The chemistry of an antibody Fv interface on a Vibrio OmpR/PhoB-type domain

How does a binder hold a surface that is greasy in the middle and charged around the edge? That is the problem posed by this target, an OmpR/PhoB-type domain-containing protein from Vibrio, a kind of domain best known for binding DNA. At the chosen site, helix residues F34, A35, C38, L39 and V56 offer a nonpolar patch. Around it lie the acids E15, E42, D52 and D59, along with polar loop residues such as N2, N43 and Q46. A binder needs nonpolar side chains that fit the patch and polar or basic ones that answer its rim.

What is being compared? Each candidate is the parent, meaning the best design so far, with one replacement in the heavy (VH) or light (VL) variable domain. All structures and outcomes here are computed by a structure prediction model; no assay has measured any of them. Residues are numbered sequentially along each chain, not by an antibody scheme.

Target sequence: MNNEIYLGDLTLDTETRNITNKQGNKIHLRPHLFAVLCLLLENPGQPVPRKDIVSVCWDNQPMPTQALTNVVYYLRNVFIRLRVSNIKIVTIPRYGYTLFIIPNTDERDRLASEKHPKASTQQLSSAHSGE

Starting design, the first parent: VH: EVQLQQSGPELVKPGASVKMSCKASGYTLESSIHHWVKQKPGQGLEWIGYIFALLGVIKYNEKFKGKATLTSDKSSSTAYMELSSLTSEDSAVYYCARGSTMDYWGQGTLVTVSA VL: DIVMTQSPATLSVTPGDRVSLSCRASQSVEIYVHWYRQKSHESPRLLIKYVSLRESGIPSRFSGSGSGSDFTLSINSVEPEDVGVYYCQNTYSDTETFGSGTKLEIK

Predicted complex (target, then binder):
């Protein structure tokens, strides 16, 4: 379906703005939470400047000083509530945010034993620490 | 695989309108920004505007307000640009490009406005 | 609008040369500068984003530097396939603007 975006084991549905884990647990995201997540997903592992997110998602509107910070806080809590630990949003001080998708050890081992093509998500496991 | 396929060339008369398309595949159209860029023959690039359908955001270069209209259709995964009141100055190749930094480009649509 | 001034307009080089392409903004654009290459009869291709971040699949011979209003794209060993027109772009301002381009040629 052209409504679905995959973020590791999570499925994002652009029609409903639901985010669903492998176990079928789902959380509904308000439009700005969903939009910010989509922008961070464009280039996993690469930093996205704060201004680019704000200019698109808040379109020159007056905004509370901490609106983006609060959105990122809520998104981090969504990953906790969905019991996902290999997807992280890292703060890059004075710059913005980076979304990482880190394959877990068991999945890397399974993919290797199945003779998976080189197009795995392992190249997205670079560590960027902004915390 | 991310791809942007644009509609074919257009030959139009002055004063007419033209609507061109940019079909997205390999990703969800409404969750990405889509820019439109003009390039006159043998010349550089000029930004027209973008659409971010997920939030209903459309932004235009002031120079193209009233000239260009950006829309999209989720069900066909297609972004559109309509140019109105065409003149010879509108003869150009028009590109669509995806993402905040335009990481994927369509092949371009040639518009020729014949006197 | 912010004007992006590129120099030189044309650069003729020999394969293996190190080259630098200049882009100057009419006011500070911070880090919101991106670089594209357009080969003849092709769409532009993103090379460098946010001054210095190389796009996936772009060879390591390409690098970017600068800050504020002065920016440089460097190619440390030009290859024949690098022929084309190079554009810098400002996305700091509400109206995004491109430079006029630098044409890279092989002698």
């Amino acid at each position: 379906m052209n409504n679905e975006i995959y973020l590791g084991d999570l499925t994002l549905d652009t029609e409903t703005r639901n985010i669903t884990n492998k176990q079928g647990n789902k959380i509904h995201l308000r439009p700005h939470l969903f939009a910010v997540l989509c922008l961070l997903l464009e280039n996993p592992g690469q930093p996205v400047p704060r201004k680019d997110i704000v200019s698109v998602c808040w379109d020159n509107q007056p905004m509370p000083t901490q609106a983006l910070t609060n959105v990122v806080y809520y998104l981090r809590n969504v990953f906790i509530r969905l019991r996902v630990s290999n997807i992280k949003i890292v703060t890059i001080p004075r710059y913005g945010y980076t979304l990482f998708i880190i394959p877990n050890t068991d999945e890397r081992d399974r993919l290797a034993s199945e003779k998976h093509p080189k197009a795995s998500t392992q190249q997205l496991s670079s560590a960027h620490s902004g915390e | 695989e991310v791809q942007l396929q644009q509609s074919g060339p257009e030959l139009v008369k002055p004063g007419a309108s033209v609507k061109m398309s940019c079909k997205a595949s390999g990703y969800t159209l409404e969750s990405s920004i889509h820019h439109w860029v003009k390039q006159k023959p043998g010349q550089g690039l000029e930004w027209i505007g973008y659409i971010f359908a997920l939030l209903g955001v459309i932004k235009y270069n002031e120079k193209f307000k009233g000239k260009a209209t950006l829309t999209s259709d989720k069900s066909s995964s297609t972004a559109y640009m309509e140019l109105s009141s065409l003149t010879s100055e509108d003869s150009a190749v028009y590109y669509c490009a995806r993402g905040s930094t335009m990481d994927y480009w369509g092949q371009g649509t040639l518009v020729t406005v014949s006197a | 609008d912010i004007v992006m001034t590129q120099s030189p307009a044309t650069l003729s080089v020999t394969p293996g040369d190190r080259v630098s392409l200049s882009c100057r903004a009419s006011q500070s654009v911070e880090i919101y500068v991106h670089w594209y290459r357009q080969k003849s009869h092709e769409s532009p291709r993103l090379l460098i984003k946010y001054v210095s971040l190389r796009e996936s699949g772009i060879p390591s011979r390409f690098s970017g530097s600068g800050s504020g209003s002065d920016f440089t794209l460097s190619i440390n060993s030009v290859e024949p396939e690098d022929v084309g027109v190079y554009y810098c772009q400002n996305t700091y301002s509400d109206t995004e603007t491109f430079g006029s381009g630098t044409k890279l040629e092989i002698k």

With respect to the target, is the VH K59F variant predicted to bind more tightly than the parent? K59 sits in CDR-H2 and forms a salt bridge with the target's D59. The replacement is a neutral aromatic ring.

Result: No; predicted binding is far weaker, and the parent stays. The model finds no reliable placement for F59, so no new contacts can be described. A likely reason is that phenylalanine has no charge with which to answer D59.

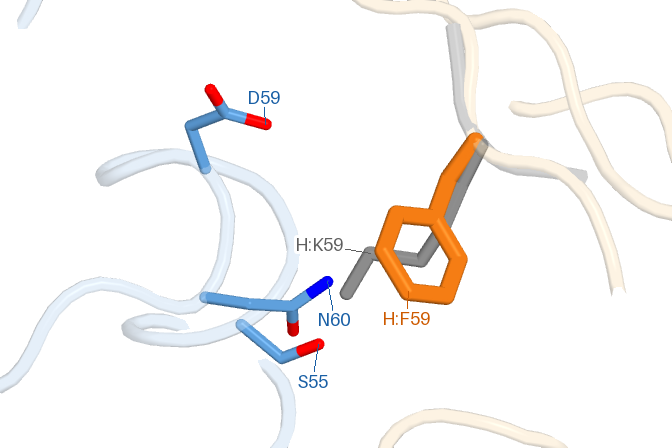
Close-up of VH K59F, with the old side chain gray, the new one orange and the target's S55, D59 and N60 blue. Throughout, dashed lines are the polar contacts of just the one model drawn; only those that persist from model to model count as bonds in the text.

Can you tell me, please, whether predicted binding gets worse or better with VL K49N? K49 is a framework residue beside CDR-L2, and it hydrogen-bonds to the target's N43 and Q46. Asparagine is also polar, but shorter and uncharged.

Result: Much worse, most likely, so the parent is unchanged. The computed pose is too uncertain to show what N49 touches. The shorter side chain may simply not reach the two target residues.

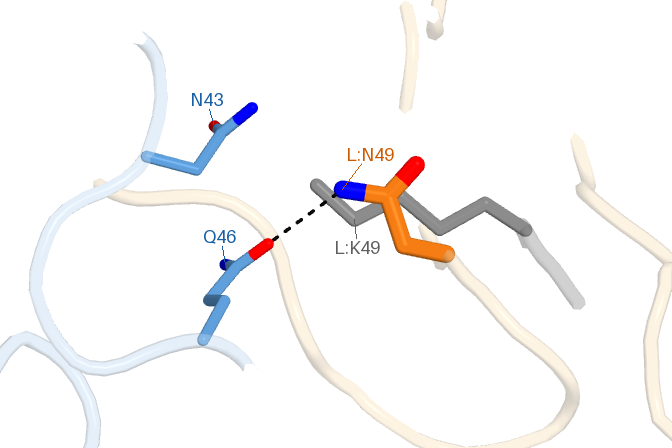
Close-up of VL K49N with the target's N43 and Q46.

Does VH F52I make the predicted binder–target association less stable? F52, in CDR-H2, lies against the target's A35, L39 and V56, in the nonpolar patch. Isoleucine keeps the greasy character but loses the ring.

Result: Yes, the association is predicted to become far less stable, and the parent is kept. I52 has no dependable modelled position. The smaller side chain probably fills less of the space that the ring occupies.

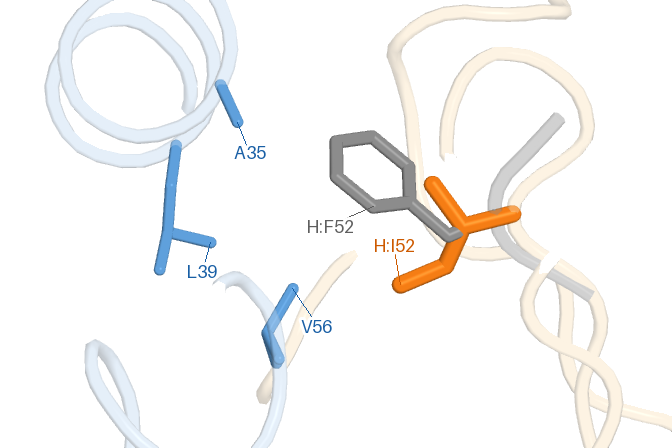
Close-up of VH F52I with the target's A35, L39 and V56.

Is the VH F52Y variant, at the same position, expected to bind the target more tightly than the parent? The ring that meets A35, L39 and V56 is kept this time, and a hydroxyl group is added to it.

Result: No; binding is expected to be far weaker, and F52 remains. Again the model gives no trustworthy pose. One inference is that the polar hydroxyl is poorly suited to nonpolar surroundings.

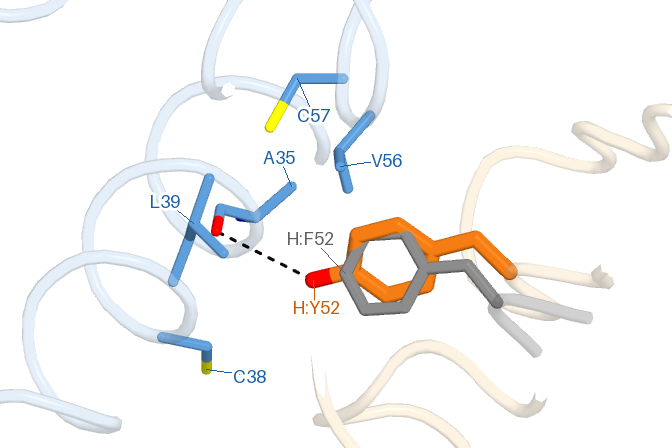
Close-up of VH F52Y with the target's A35, C38, L39, V56 and C57.

Would predicted binding to the target get worse or better with VL Y50A? Y50, in CDR-L2, packs against the target's P49 and D52 and also hydrogen-bonds to D52. Alanine cuts the side chain back to a methyl group.

Result: Much worse, most likely; the parent carries on. A50 cannot be placed with confidence. Alanine has neither the ring nor the hydroxyl, so both kinds of contact are probably lost.

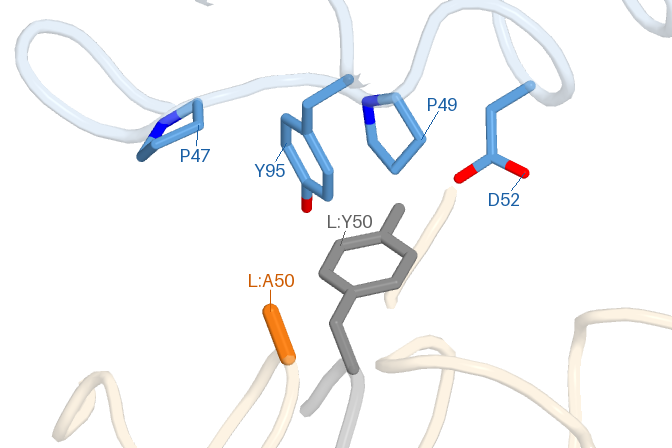
Close-up of VL Y50A with the target's P47, P49, D52 and Y95.

Does VH G99A make the modelled association less stable? G99 is in CDR-H3 and has only a marginal contact with the target's E42. The replacement adds a single methyl group.

Result: Yes, much less stable according to the prediction, so G99 stays. No clear pose emerges for A99, and the slight original contact does not explain so large an effect. Perhaps the loop needs glycine's flexibility.

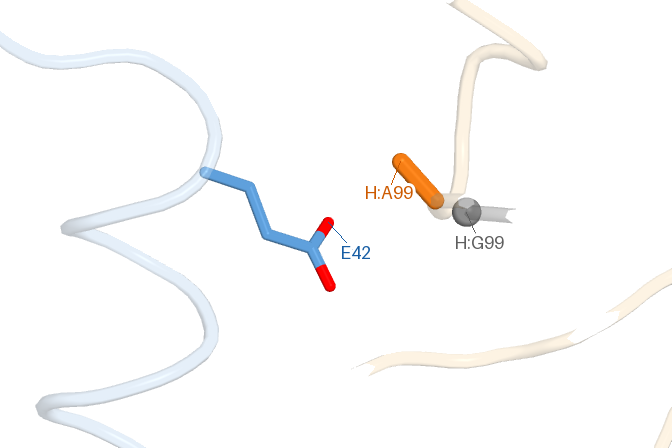
Close-up of VH G99A with the target's E42.

With respect to the target, is VH L55F predicted to be a tighter binder than the parent? L55, in CDR-H2, nestles against the target's P31, A35 and C57. Phenylalanine is also nonpolar, but bulkier and flat.

Result: No; binding is predicted to be far weaker, and L55 is retained. The model does not settle on a position for F55. The rigid ring may fit badly where the flexible leucine sits.

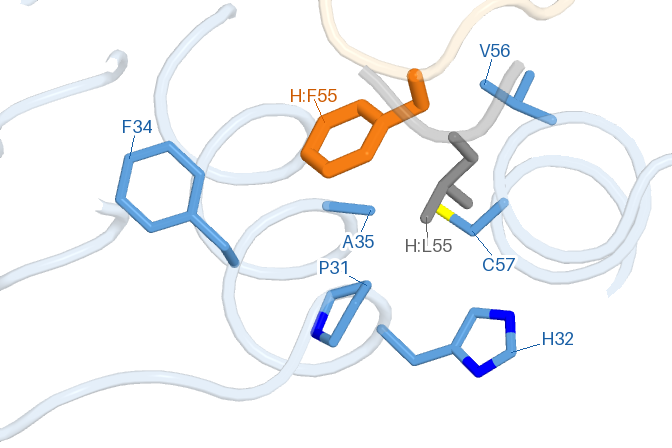
Close-up of VH L55F with the target's P31, H32, F34, A35, V56 and C57.

Can you say whether predicted binding gets worse or better with VH T28F? T28, in CDR-H1, hydrogen-bonds through its side chain to the backbone of the target's N2 and packs on I5 and T14. The replacement is a large aromatic residue.

Result: Much worse, most likely, and the parent stands. F28 now packs only on T14, and the whole pose shifts. VH E30 loses its hydrogen bond and packing to T14, and VH I33 loses L39. The ring is probably too large for this spot.

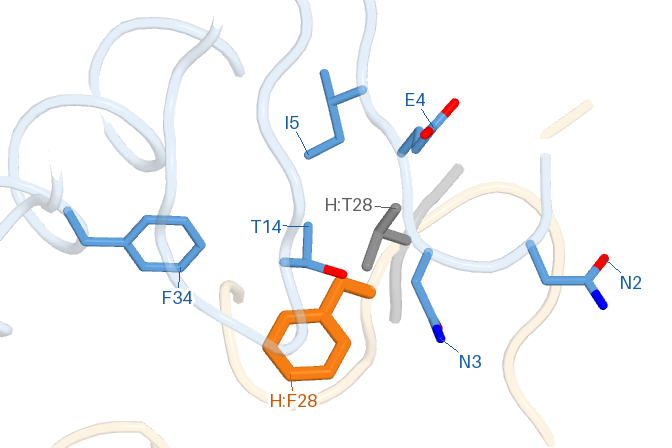
Close-up of VH T28F with the target's N2, N3, E4, I5, T14 and F34.

Does VH T28V make the predicted association less stable? The same threonine, with its hydrogen bond to N2 and its packing on I5 and T14, is exchanged for a nonpolar residue of nearly the same size.

Result: No, the association is predicted to become more stable, and this candidate becomes the parent. V28 gives up the hydrogen bond but packs on N3, I5 and T14. A likely reason is that a compact nonpolar side chain suits the contact with I5.

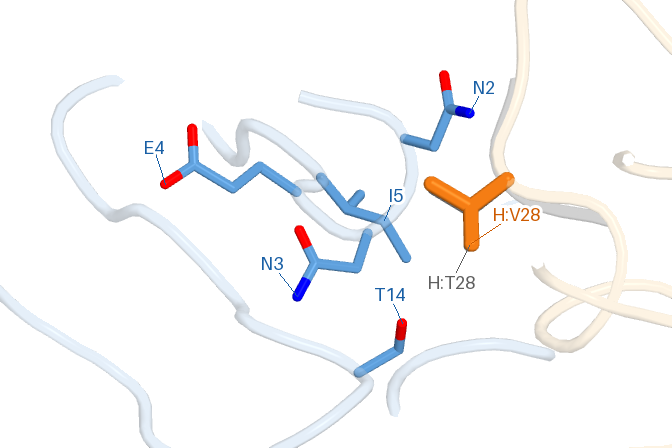
Close-up of VH T28V with the target's N2, N3, E4, I5 and T14.

Is VH S31Y, built on the T28V parent, predicted to bind the target more tightly? S31, in CDR-H1, is a small residue resting against the target's C38. Tyrosine is far larger and carries a ring and a hydroxyl.

Result: No; predicted binding is far weaker, and the T28V parent remains. Y31 hydrogen-bonds to the backbone of T14 and packs on T14, F34 and C38. However, the pose shifts, VH V28 loses N3, and VH E30 loses its hydrogen bond and packing to T14. The added bulk probably displaces these neighbors.

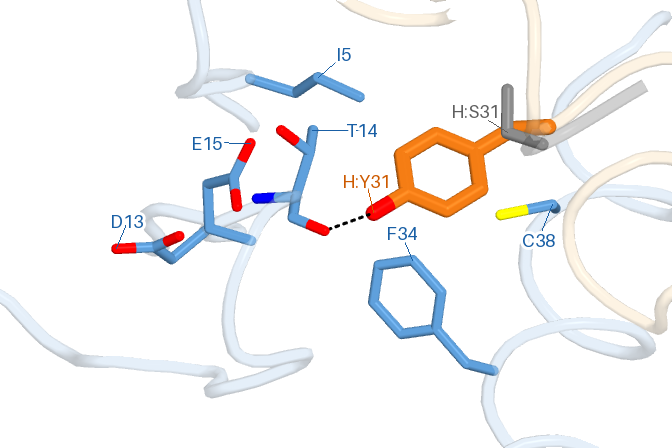
Close-up of VH S31Y with the target's I5, D13, T14, E15, F34 and C38.

Would VH S31N make predicted binding worse or better? Here the small serine beside C38 gives way to a somewhat larger polar residue.

Result: Much worse, most likely; S31 is kept. N31 packs on I5 instead of C38, while VH V28 loses N3, I5 and T14. VH I33 gains a backbone hydrogen bond to E42, VH L54 reaches T14 and VH L55 reaches F34. The loss of V28's packing may outweigh these gains.

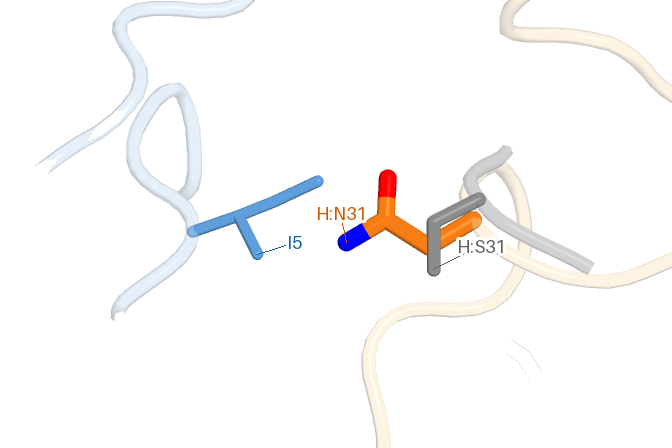
Close-up of VH S31N with the target's I5, the old binder laid onto the new pose.

Does VH S100D make the association less stable, as modelled? S100, in CDR-H3, hydrogen-bonds to the target's E42, partly through its own backbone. Aspartate brings a negative charge.

Result: Yes, far less stable by prediction, and the parent is unchanged. D100 has no reliable modelled pose. Repulsion between like charges, aspartate and the nearby E42, is a plausible reason.

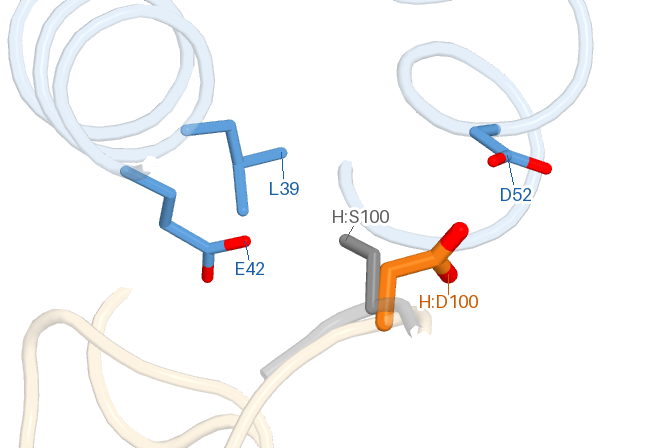
Close-up of VH S100D with the target's L39, E42 and D52, the variant laid onto the earlier design's pose.

Is VH S100L expected to bind the target more tightly than the parent? The serine that hydrogen-bonds to E42 is now replaced by a larger, nonpolar residue that cannot form side-chain hydrogen bonds.

Result: Yes, tighter binding is expected, and the parent now carries T28V/S100L. L100 packs on D52. Nearby, VH S32 gains a hydrogen bond and VH R98 a salt bridge to E42, though VH I33 loses L39. The new partners for E42 probably make up for the lost serine contacts.

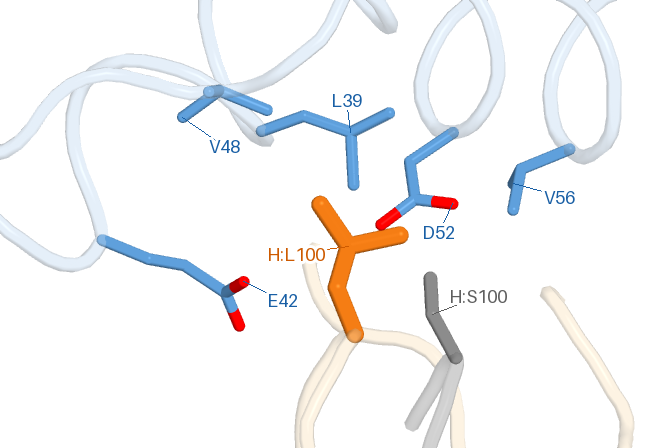
Close-up of VH S100L with the target's L39, E42, V48, D52 and V56.

Can you tell me whether predicted binding gets worse or better with VH L55R? In this parent too, L55 packs on P31, A35 and C57. Arginine is long, flexible and positively charged.

Result: Most likely neither; the parent is retained. R55 hydrogen-bonds to H32 and to the backbone of C57, and packs on H32 and A35. VH V57 also gains D59, and VH L100 gains V56. The new polar contacts may roughly offset the lost leucine packing.

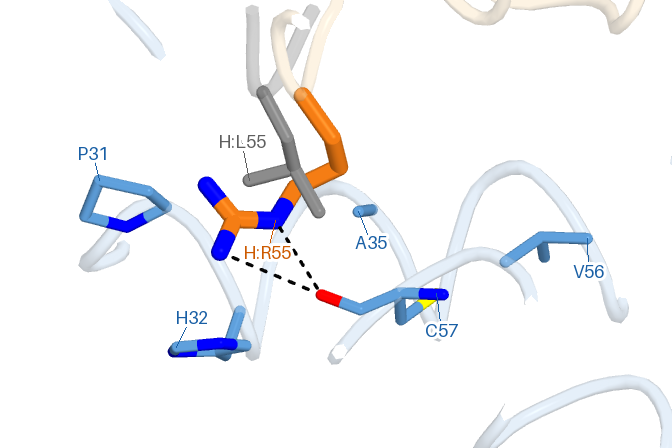
Close-up of VH L55R with the target's P31, H32, A35, V56 and C57.

Does VH S31L make the predicted association less stable? Serine beside C38 is exchanged for a larger, nonpolar residue, without a ring or a polar group.

Result: Yes, it is predicted to become less stable, so S31 stays. L31 packs on T14, F34 and C38, and VH L100 gains L39. Yet the pose shifts, VH V28 loses N3, and VH E30 loses its hydrogen bond and packing to T14. Size again seems the likely problem.

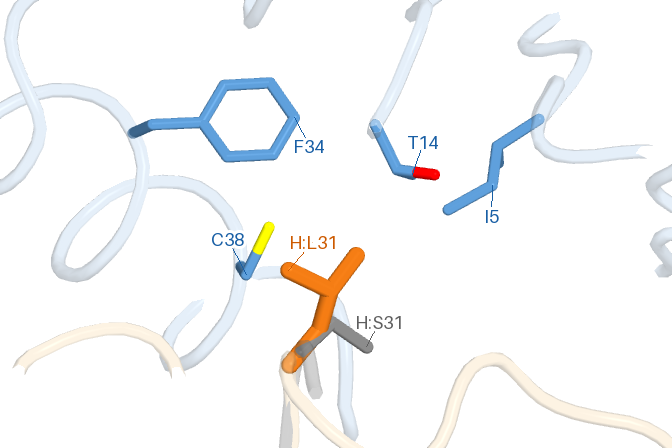
Close-up of VH S31L with the target's I5, T14, F34 and C38.

With respect to the target, is VH F52W predicted to bind more tightly than the parent? F52 still packs on A35, L39 and V56, and tryptophan offers a larger aromatic surface.

Result: No, predicted binding is essentially unchanged, and F52 is kept. W52 holds all three contacts and adds C57. VH L100 gains a backbone hydrogen bond to E42 and packing on V56, but VH R98 loses its salt bridge with E42. These gains and losses may roughly cancel.

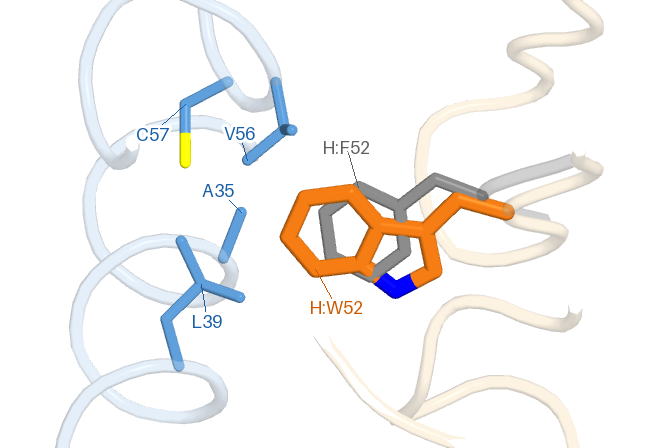
Close-up of VH F52W with the target's A35, L39, V56 and C57.

Which design is the overall best? It is the parent carrying VH T28V/S100L, which is predicted to bind far better than the starting design.

Final design: VH: EVQLQQSGPELVKPGASVKMSCKASGYVLESSIHHWVKQKPGQGLEWIGYIFALLGVIKYNEKFKGKATLTSDKSSSTAYMELSSLTSEDSAVYYCARGLTMDYWGQGTLVTVSA VL: DIVMTQSPATLSVTPGDRVSLSCRASQSVEIYVHWYRQKSHESPRLLIKYVSLRESGIPSRFSGSGSGSDFTLSINSVEPEDVGVYYCQNTYSDTETFGSGTKLEIK

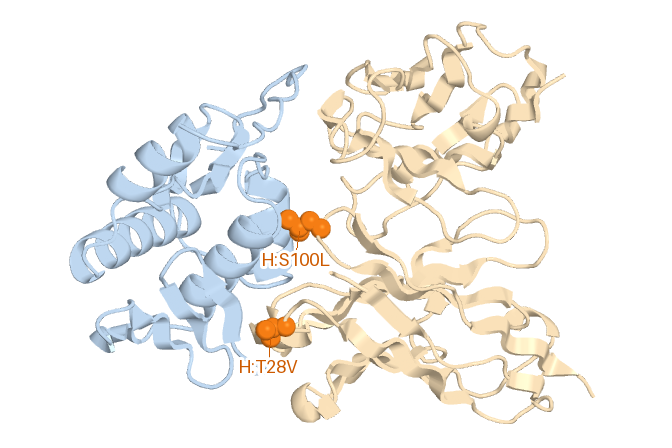
The whole final complex, with the target pale blue, the binder pale orange and the side chains that differ from the start shown as orange spheres.

What, then, does this target want from a binder? For the nonpolar patch, the predictions favor a large, nonpolar aromatic residue at VH 52: phenylalanine or tryptophan, not tyrosine or isoleucine. VH 55 accepts leucine or arginine, but not phenylalanine. VH 28 favors compact, nonpolar valine over threonine, and phenylalanine is to be avoided.

Where should side chains stay small? At VH 31, serine is favored over asparagine, leucine and tyrosine, and VH 99 is best left as glycine.

And what suits the charged and polar rim? The predictions favor lysine at VH 59, facing D59, and at VL 49, near N43 and Q46. They also favor tyrosine at VL 50, against P49 and D52. At VH 100, near E42 and D52, leucine is favored over serine, and aspartate is to be avoided. VH E30 and K74 contact T14 and E15, but no replacement tests them directly. Several of these lessons rest on a single replacement, so they are best held loosely.